The starting design is a 78-residue minibinder that lays its second and third helices against its target, a response regulatory domain-containing protein from Nitrobacteraceae. All structures here are computed, and every verdict on binding comes from a prediction about the interface, not a measurement.

Target: MLGYAGAYVSNLSKHRDVILIVEDDFLIRMNATDMVRQMGLDVLEAADADEAVKLLESVPEITVVFTDIQMPGSMDGLRLAEVIRHRWPPVLLLITSGQLSPAADDIPPGARFIAKPYFSAQLHDQLEMLAGGRA

Starting design: MEEFARLFREFMSAPKNSAEERRVYRELKELGDKYVKKSPEKRALFEALFNELIEAKVQGDPEKARKVVRRIKRLVRQ

Predicted complex (target, then binder):
Amino acid sequence: MLGYAGAYVSNLSKHRDVILIVEDDFLIRMNATDMVRQMGLDVLEAADADEAVKLLESVPEITVVFTDIQMPGSMDGLRLAEVIRHRWPPVLLLITSGQLSPAADDIPPGARFIAKPYFSAQLHDQLEMLAGGRA
Amino acid sequence: MEEFARLFREFMSAPKNSAEERRVYRELKELGDKYVKKSPEKRALFEALFNELIEAKVQGDPEKARKVVRRIKRLVRQ
Repeated sequence: MLGYAGAYVSNLSKHRDVILIVEDDFLIRMNATDMVRQMGLDVLEAADADEAVKLLESVPEITVVFTDIQMPGSMDGLRLAEVIRHRWPPVLLLITSGQLSPAADDIPPGARFIAKPYFSAQLHDQLEMLAGGRA
Repeated sequence: MEEFARLFREFMSAPKNSAEERRVYRELKELGDKYVKKSPEKRALFEALFNELIEAKVQGDPEKARKVVRRIKRLVRQ
């Protein structure tokens, strides 16, 4: 699809997409939030899976969840991803970890992965590829 | 440069998840961005190094953090 605003077509837009960032560490969460905002996208934050679920229940505009695998609390990021796939099937999932890559069976179908540490260009590319797979 | 040194010390000493940690994060990022503003290559490298600094603090690895700080200082002096 040809874009109206720039040199390339983006699969994400401020008017259609809200990115929910789920990360327990304040510094990592702020940095990811800054990256997404610099892409011109709306962003929401959750410090754990319980906050993320509450936001998903109350904010239907959330189209992408970007979550860390290793989170303390009632459930980790892989469990959160499973819950999201079940309760909000259209929501797109991007998963991050300090490890290289989780096994393919550990990631829900259609989810993408980005290793820590990541740059804004890498995050943008993964979000674009993720959004490009939706119908 | 003295401003960077002060902010790095404040950053490393700020309690996890505190208002001071948030403030110093913002000040460091704004100051670094100012120094690399006109060079896309330096901006990309600063972003990568800043991410490494964040990870070092999160992991509680002050020697790694100091090494990264030295690299950032070298970058902004160019």

The binder gathers several side chains around target Leu27, on a helix that also presents greasy Phe26, Ile28 and Met30 and polar Asn31 and Asp34. Its third helix reaches across to the target loop around Pro117. Each variant is made from the best design so far and compared with it.

Q: Binder Glu47 hydrogen-bonds to target Ser120, and binder Asn51 to target Asn31 and the Tyr118 backbone. What happens with aspartate in place of Glu47 and leucine in place of Asn51?

A: Predicted affinity is about the same, and the starting design stays. The binder shifts, its Asp47 grazing target Gln38 and its Leu51 resting on target Asn31 and Met35. The new packing may offset the lost hydrogen bonds.

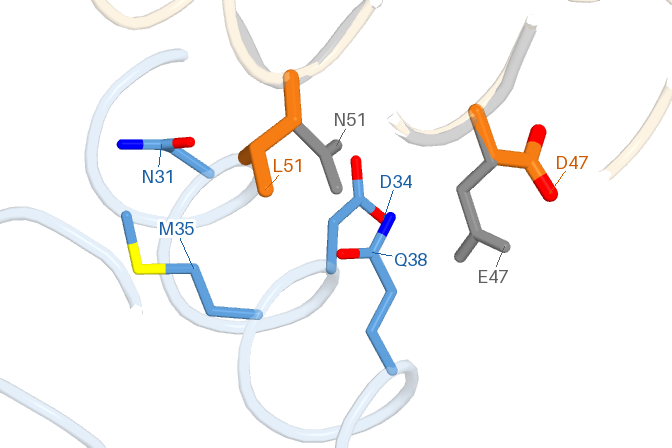
Aspartate and leucine (orange) in place of binder Glu47 and Asn51 (gray), with the old binder laid onto the new pose and target Asn31, Met35 and Gln38 in blue. Each close-up shows one of several predicted models, with close polar atoms joined by dashes; the text goes by what most predictions agree on, which may be fewer bonds.

Q: Binder Glu21 lies against target Leu27, and binder Arg22 against target Phe26 and Met30. What about tyrosine in place of Glu21 and lysine in place of Arg22?

A: The variant is a poorer predicted binder. It cannot be placed reliably on the target, so there are no contacts to explain why.

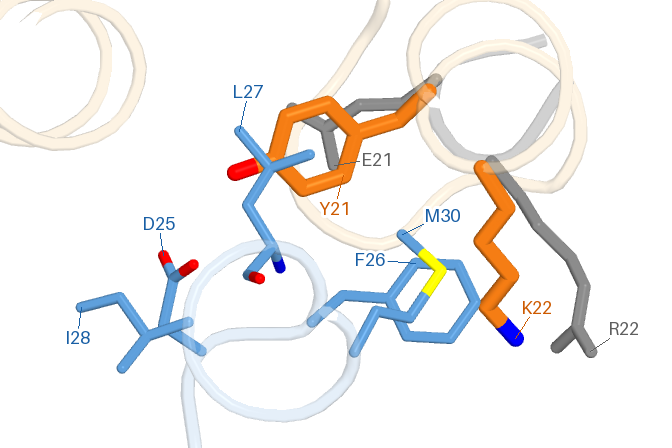
Tyrosine and lysine in place of binder Glu21 and Arg22, laid onto the earlier pose beside target Phe26, Leu27 and Met30.

Q: Binder Tyr25 covers target Leu27, Met30 and Asn31 and hydrogen-bonds to Asn31 and Asp34, while binder Lys29 just brushes that helix. What follows from serine in place of Tyr25 and alanine in place of Lys29?

A: Predicted affinity decreases sharply, and no dependable pose emerges. Serine is probably too short to do the work of the tyrosine, though the two substitutions are not tested apart.

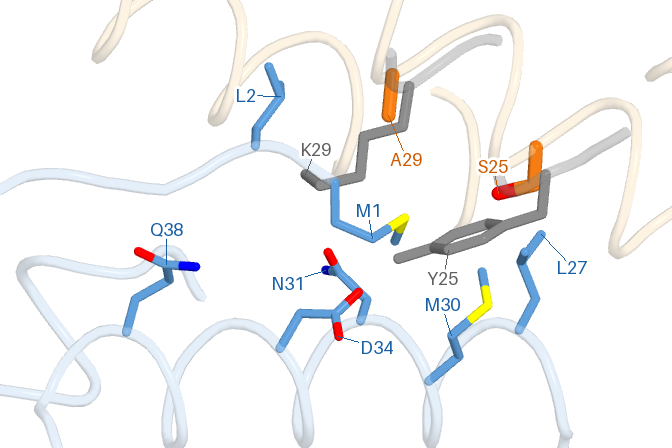
Serine and alanine in place of binder Tyr25 and Lys29, with target Leu27, Met30, Asn31 and Asp34.

Q: Binder Phe11 and Glu21 both touch target Leu27. How does the design fare with histidine in place of Phe11 and alanine in place of Glu21?

A: It is far inferior by the score, and its placement is uncertain. A more polar ring and a shorter side chain may together leave the target's leucine poorly covered.

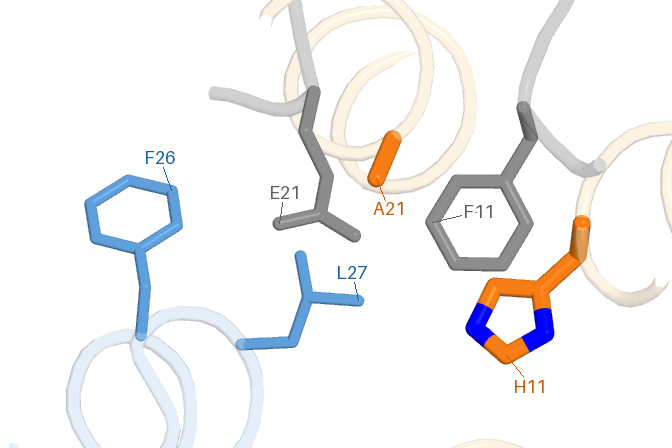
Histidine and alanine in place of binder Phe11 and Glu21, with target Phe26 and Leu27.

Q: Binder Glu21 and Tyr25 share target Leu27, and the tyrosine also bonds to target Asn31 and Asp34. What about glutamine in place of Glu21 and methionine in place of Tyr25?

A: Predicted affinity is lower, with no trustworthy pose. Methionine is greasy but has neither ring nor hydroxyl, which may contribute.

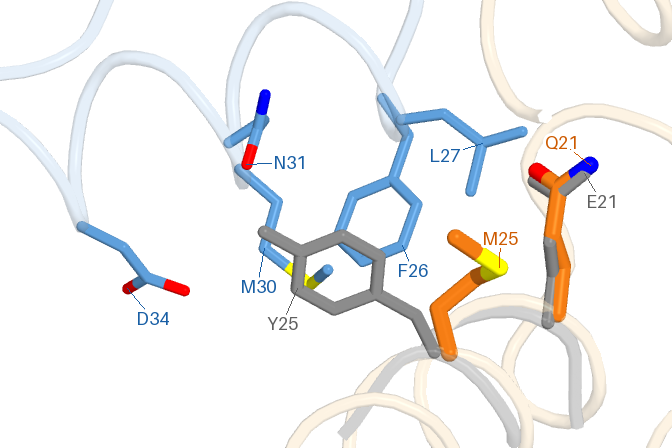
Glutamine and methionine in place of binder Glu21 and Tyr25, with target Leu27, Asn31 and Asp34.

Q: Binder Arg22 leans on target Phe26 and Met30, and binder Arg26 forms a salt bridge with target Asp34, close to target Arg37. What comes of valine in place of Arg22 and leucine in place of Arg26?

A: The predicted effect is roughly neutral, and neither is kept. Binder Val22 still meets target Phe26, while binder Leu26 only skims target Met30. Relief from like-charge repulsion may balance the lost salt bridge.

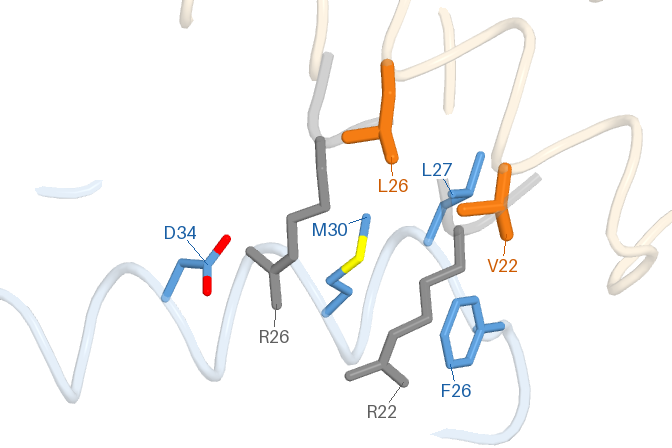
Valine and leucine in place of binder Arg22 and Arg26, with target Phe26, Met30 and Asp34.

Q: Binder Glu21 sits on target Leu27, and binder Glu55 on target Pro117. What happens with leucine in place of Glu21 and phenylalanine in place of Glu55?

A: Predicted affinity increases greatly, and both substitutions are carried forward. Binder Leu21 keeps the contact with target Leu27, and binder Phe55 spans target Ile28, Lys116, Pro117 and Tyr118. Binder Lys29 gains a salt bridge to target Asp34, while binder Glu47 lets go of target Ser120. These largely nonpolar patches probably suit hydrophobic side chains better than carboxylates, which are costly to take out of water, but the credit belongs to the pair.

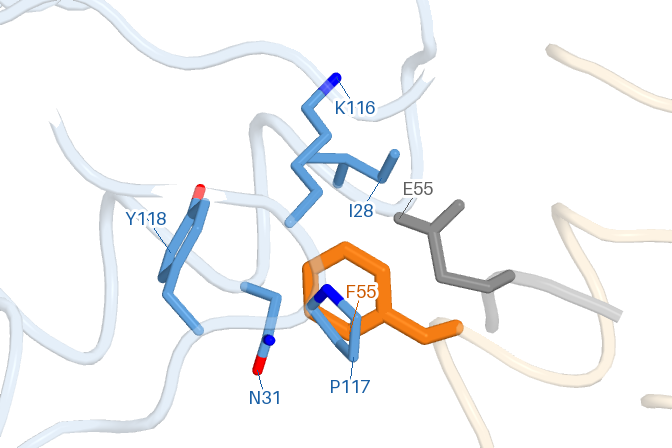
Phenylalanine in place of binder Glu55, with target Ile28, Lys116, Pro117 and Tyr118.

Q: Binder Lys29 now pairs with target Asp34, and binder Lys57 lies along target Leu27. What about asparagine in place of Lys29 and valine in place of Lys57?

A: The predicted effect is negative. Binder Asn29 finds no lasting contact, and Val57 hardly reaches the target's Leu27. Lysine's length probably serves both sites, delivering a charge at one and a hydrocarbon stem at the other.

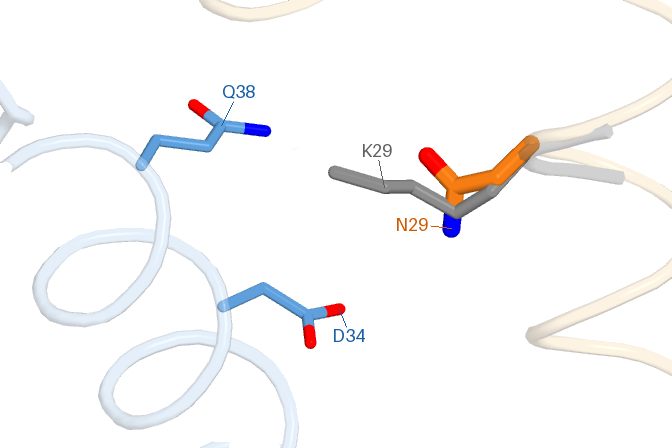
Asparagine in place of binder Lys29, with target Asp34 and Gln38.

Q: Binder Arg22 touches target Phe26 and Met30, and binder Phe55 links target Ile28 to the Pro117 loop. What follows from tyrosine in place of Arg22 and methionine in place of Phe55?

A: This is a much poorer predicted binder. Binder Tyr22 keeps both of the arginine's partners, but Met55 retains only target Pro117, and the salt bridge to target Asp34 disappears. The contacts suggest that losing the broad ring is the larger cost.

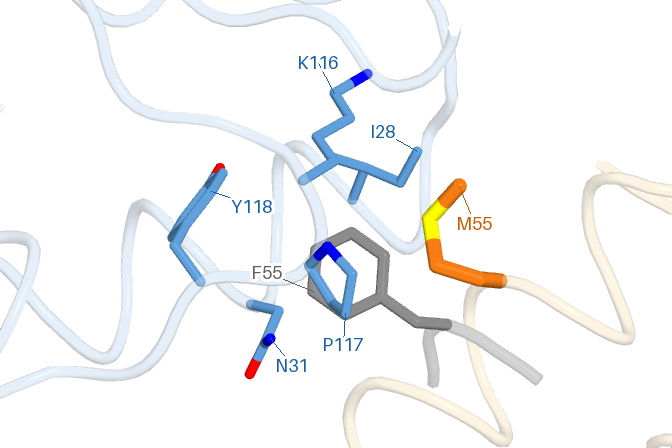
Methionine in place of binder Phe55, with target Ile28, Lys116, Pro117 and Tyr118.

Q: Binder Asn51 bonds to target Asn31 and the Tyr118 backbone and touches target Met35, while binder Lys57 flanks target Leu27. What about glycine in place of Asn51 and isoleucine in place of Lys57?

A: Predicted affinity decreases. Both new residues make only glancing contact, and the binder also loses its bonds to target Asp34 and the target Phe26 backbone. Glycine has no side chain to bond with and tends to loosen helices, either of which could matter.

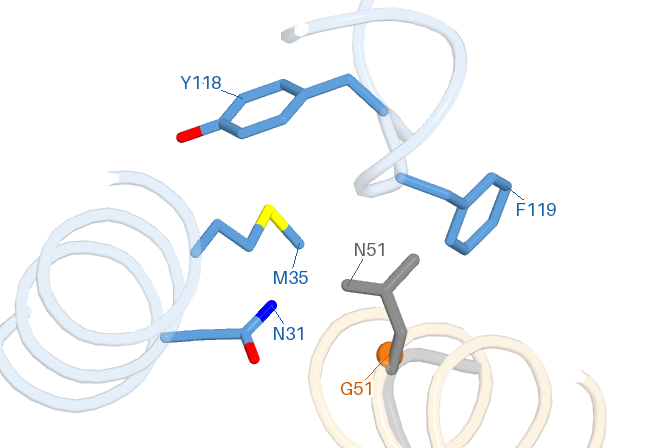
Glycine in place of binder Asn51, with target Asn31, Met35, Tyr118 and Phe119.

Q: Binder Phe11 meets target Leu27, and binder Phe55 covers target Ile28 and the Pro117 loop. What comes of valine in place of Phe11 and leucine in place of Phe55?

A: Predicted affinity is far lower, and the docking is unreliable. Both positions remain hydrophobic, so the size or flat shape of a ring seems to matter at one or both.

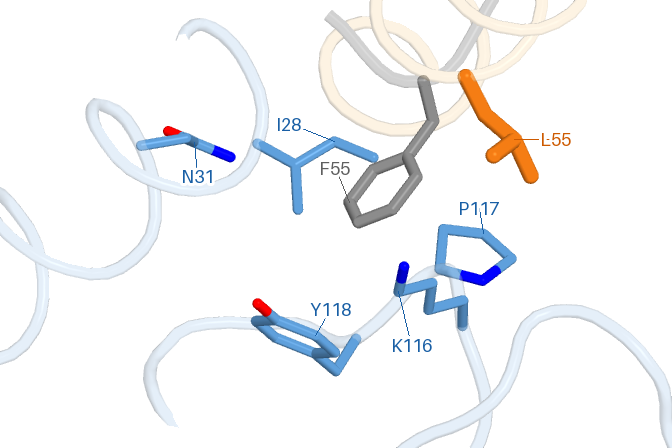
Leucine in place of binder Phe55, with target Ile28, Lys116, Pro117 and Tyr118.

Q: Binder Arg22 rests on target Phe26 and Met30, and binder Arg26 pairs with target Asp34. What happens with lysine in place of Arg22 and phenylalanine in place of Arg26?

A: The variant is a better predicted binder and becomes the best design so far. Both new side chains press against the target's Phe26. In the binder's loop, Lys16 gains a salt bridge with target Asp24 and contact with target Asp25, and binder Asn17 bonds to the Asp24 backbone. Ring-to-ring packing and the added loop contacts plausibly explain the gain, with binder Lys29 still serving target Asp34.

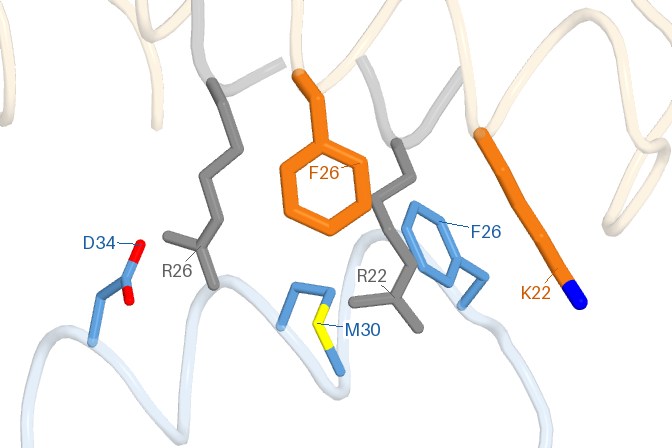
Lysine and phenylalanine in place of binder Arg22 and Arg26, with target Phe26, Met30 and Asp34.

Q: Binder Ala48 now has no regular target partner, while binder Asn51 bonds to target Asn31 and the Tyr118 backbone. What about glutamate in place of Ala48 and leucine in place of Asn51?

A: The predicted effect is strongly negative. Binder Glu48 has no partner either, and Leu51 lies against target Asn31, Met35 and Phe119. That packing apparently fails to replace the amide's hydrogen bonds here.

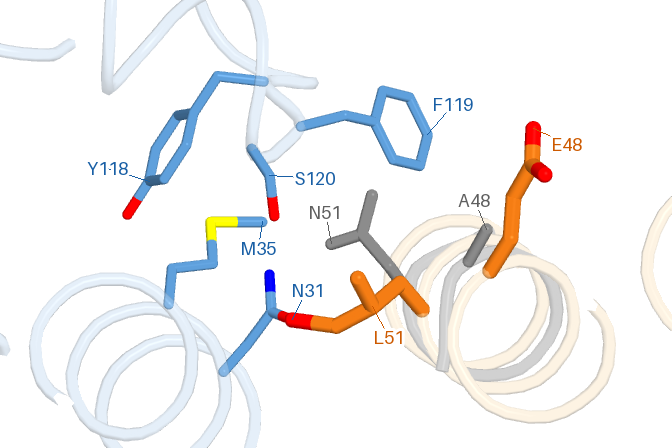
Glutamate and leucine in place of binder Ala48 and Asn51, with target Asn31, Met35, Tyr118 and Phe119.

Q: Binder Arg9 makes no sustained contact, and binder Asn51 joins target Asn31 to Tyr118. What follows from glutamate in place of Arg9 and leucine in place of Asn51?

A: Predicted affinity decreases steeply. Binder Glu9 stays off the interface, Leu51 settles on target Pro117 and Phe119, and the binder's loop releases target Asp24 and Asp25. Losing the asparagine is the likelier cause, although the charge reversal could contribute.

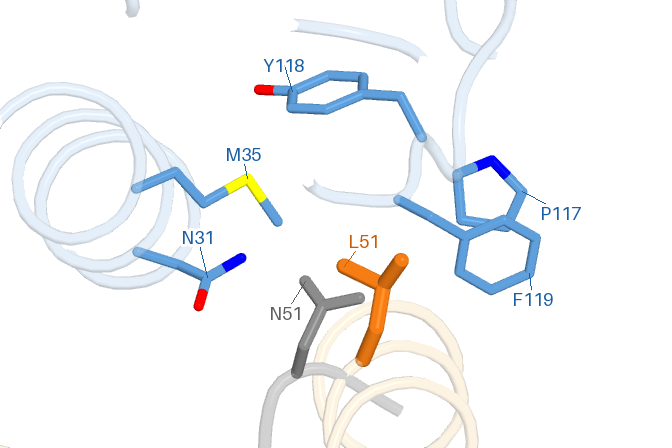
Leucine in place of binder Asn51, with target Asn31, Pro117, Tyr118 and Phe119.

Q: Binder Leu21 touches target Leu27, and binder Ile54 touches target Leu27 and Asn31. How does the design fare with tyrosine in place of Leu21 and valine in place of Ile54?

A: It is inferior by the score. Binder Tyr21 keeps target Leu27 and adds a hydrogen bond to target Asp25, but the shorter Val54 misses target Asn31, and binder Tyr25 and Lys29 both lose their bonds to target Asp34. The losses seem to outweigh the new bond.

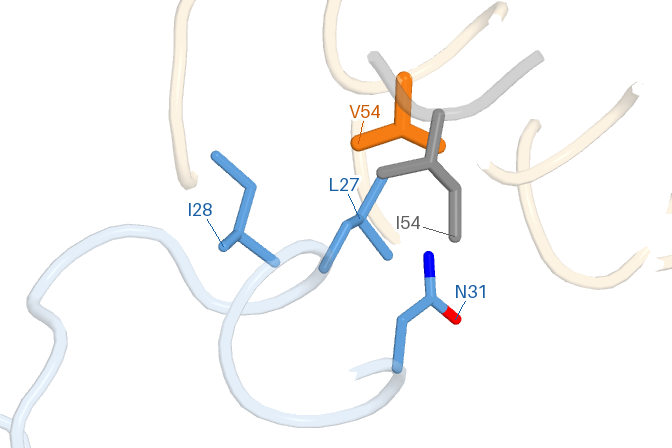
Valine in place of binder Ile54, with target Leu27, Ile28 and Asn31.

Q: Binder Leu7 has no consistent target contact, whereas binder Asn51 bonds to target Asn31 and Tyr118. What about alanine in place of Leu7 and leucine in place of Asn51?

A: Predicted affinity is much lower. The pose moves, binder Leu51 lands on target Pro117, Tyr118 and Phe119, and the hold on target Asp24 is lost. Binder Ala7 remains out of contact, though it might weaken the fold. Leucine at 51 is tolerated in the starting design alongside Asp47, so the need for asparagine may depend on the surrounding interface.

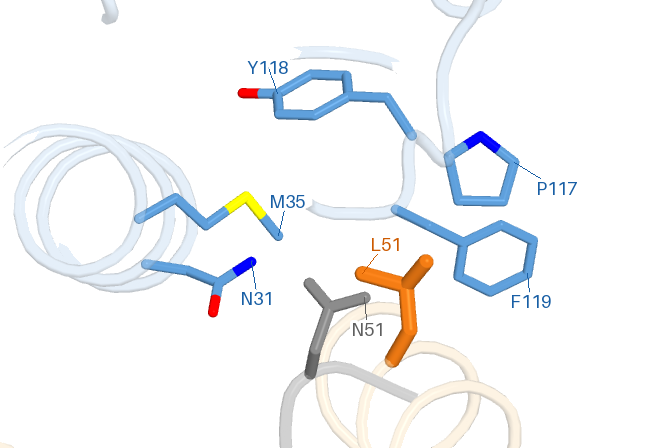
Leucine in place of binder Asn51, with target Asn31, Met35, Pro117, Tyr118 and Phe119.

Q: Binder Phe11 touches target Leu27, while binder Tyr25 covers target Phe26, Leu27 and Met30 and bonds to target Asp34. What comes of tyrosine in place of Phe11 and isoleucine in place of Tyr25?

A: The variant is a far poorer predicted binder, without a credible pose. It may put a hydroxyl into greasy surroundings while removing a ring and hydroxyl that the target can use.

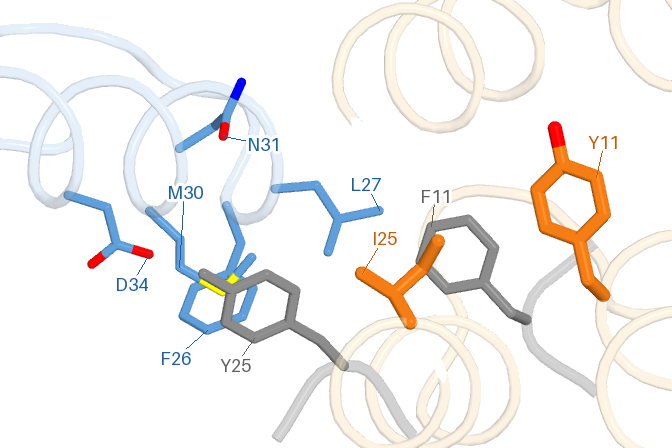
Tyrosine and isoleucine in place of binder Phe11 and Tyr25, with target Phe26, Leu27, Met30 and Asp34.

The best design overall has leucine in place of Glu21, lysine in place of Arg22, phenylalanine in place of Arg26 and phenylalanine in place of Glu55. Its predicted affinity is far higher than that of the start, and its interface is modelled with confidence.

Final design: MEEFARLFREFMSAPKNSAELKRVYFELKELGDKYVKKSPEKRALFEALFNELIFAKVQGDPEKARKVVRRIKRLVRQ

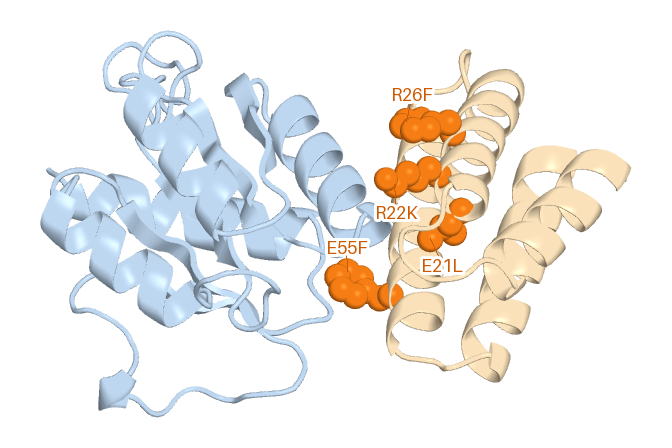
The whole final complex, with the target pale blue, the binder pale orange and the side chains that differ from the start as orange spheres.

The predictions favor a binder that surrounds target Leu27 with nonpolar surface, supplied here by Phe11, Leu21, Tyr25, Ile54 and the stem of Lys57. They favor aromatic rings at binder position 55, spanning target Ile28 and the Pro117 loop, and at position 26, against the target's own Phe26. Binder position 22 appears more tolerant. The preferred polar groups have definite partners: binder Tyr25 and Lys29 with target Asp34, binder Asn51 with target Asn31 and the Tyr118 backbone, and binder Lys16 and Asn17 with target Asp24.

Because the substitutions come in pairs, each preference for a single position is an inference. With that caution, the predictions argue against replacing the binder's Phe11, Tyr25 or Phe55 with smaller side chains, shortening its Lys29, Ile54 or Lys57, putting tyrosine at 21, or trading the hydrogen bonds of Asn51 for greasy contact once the rest of this interface is in place.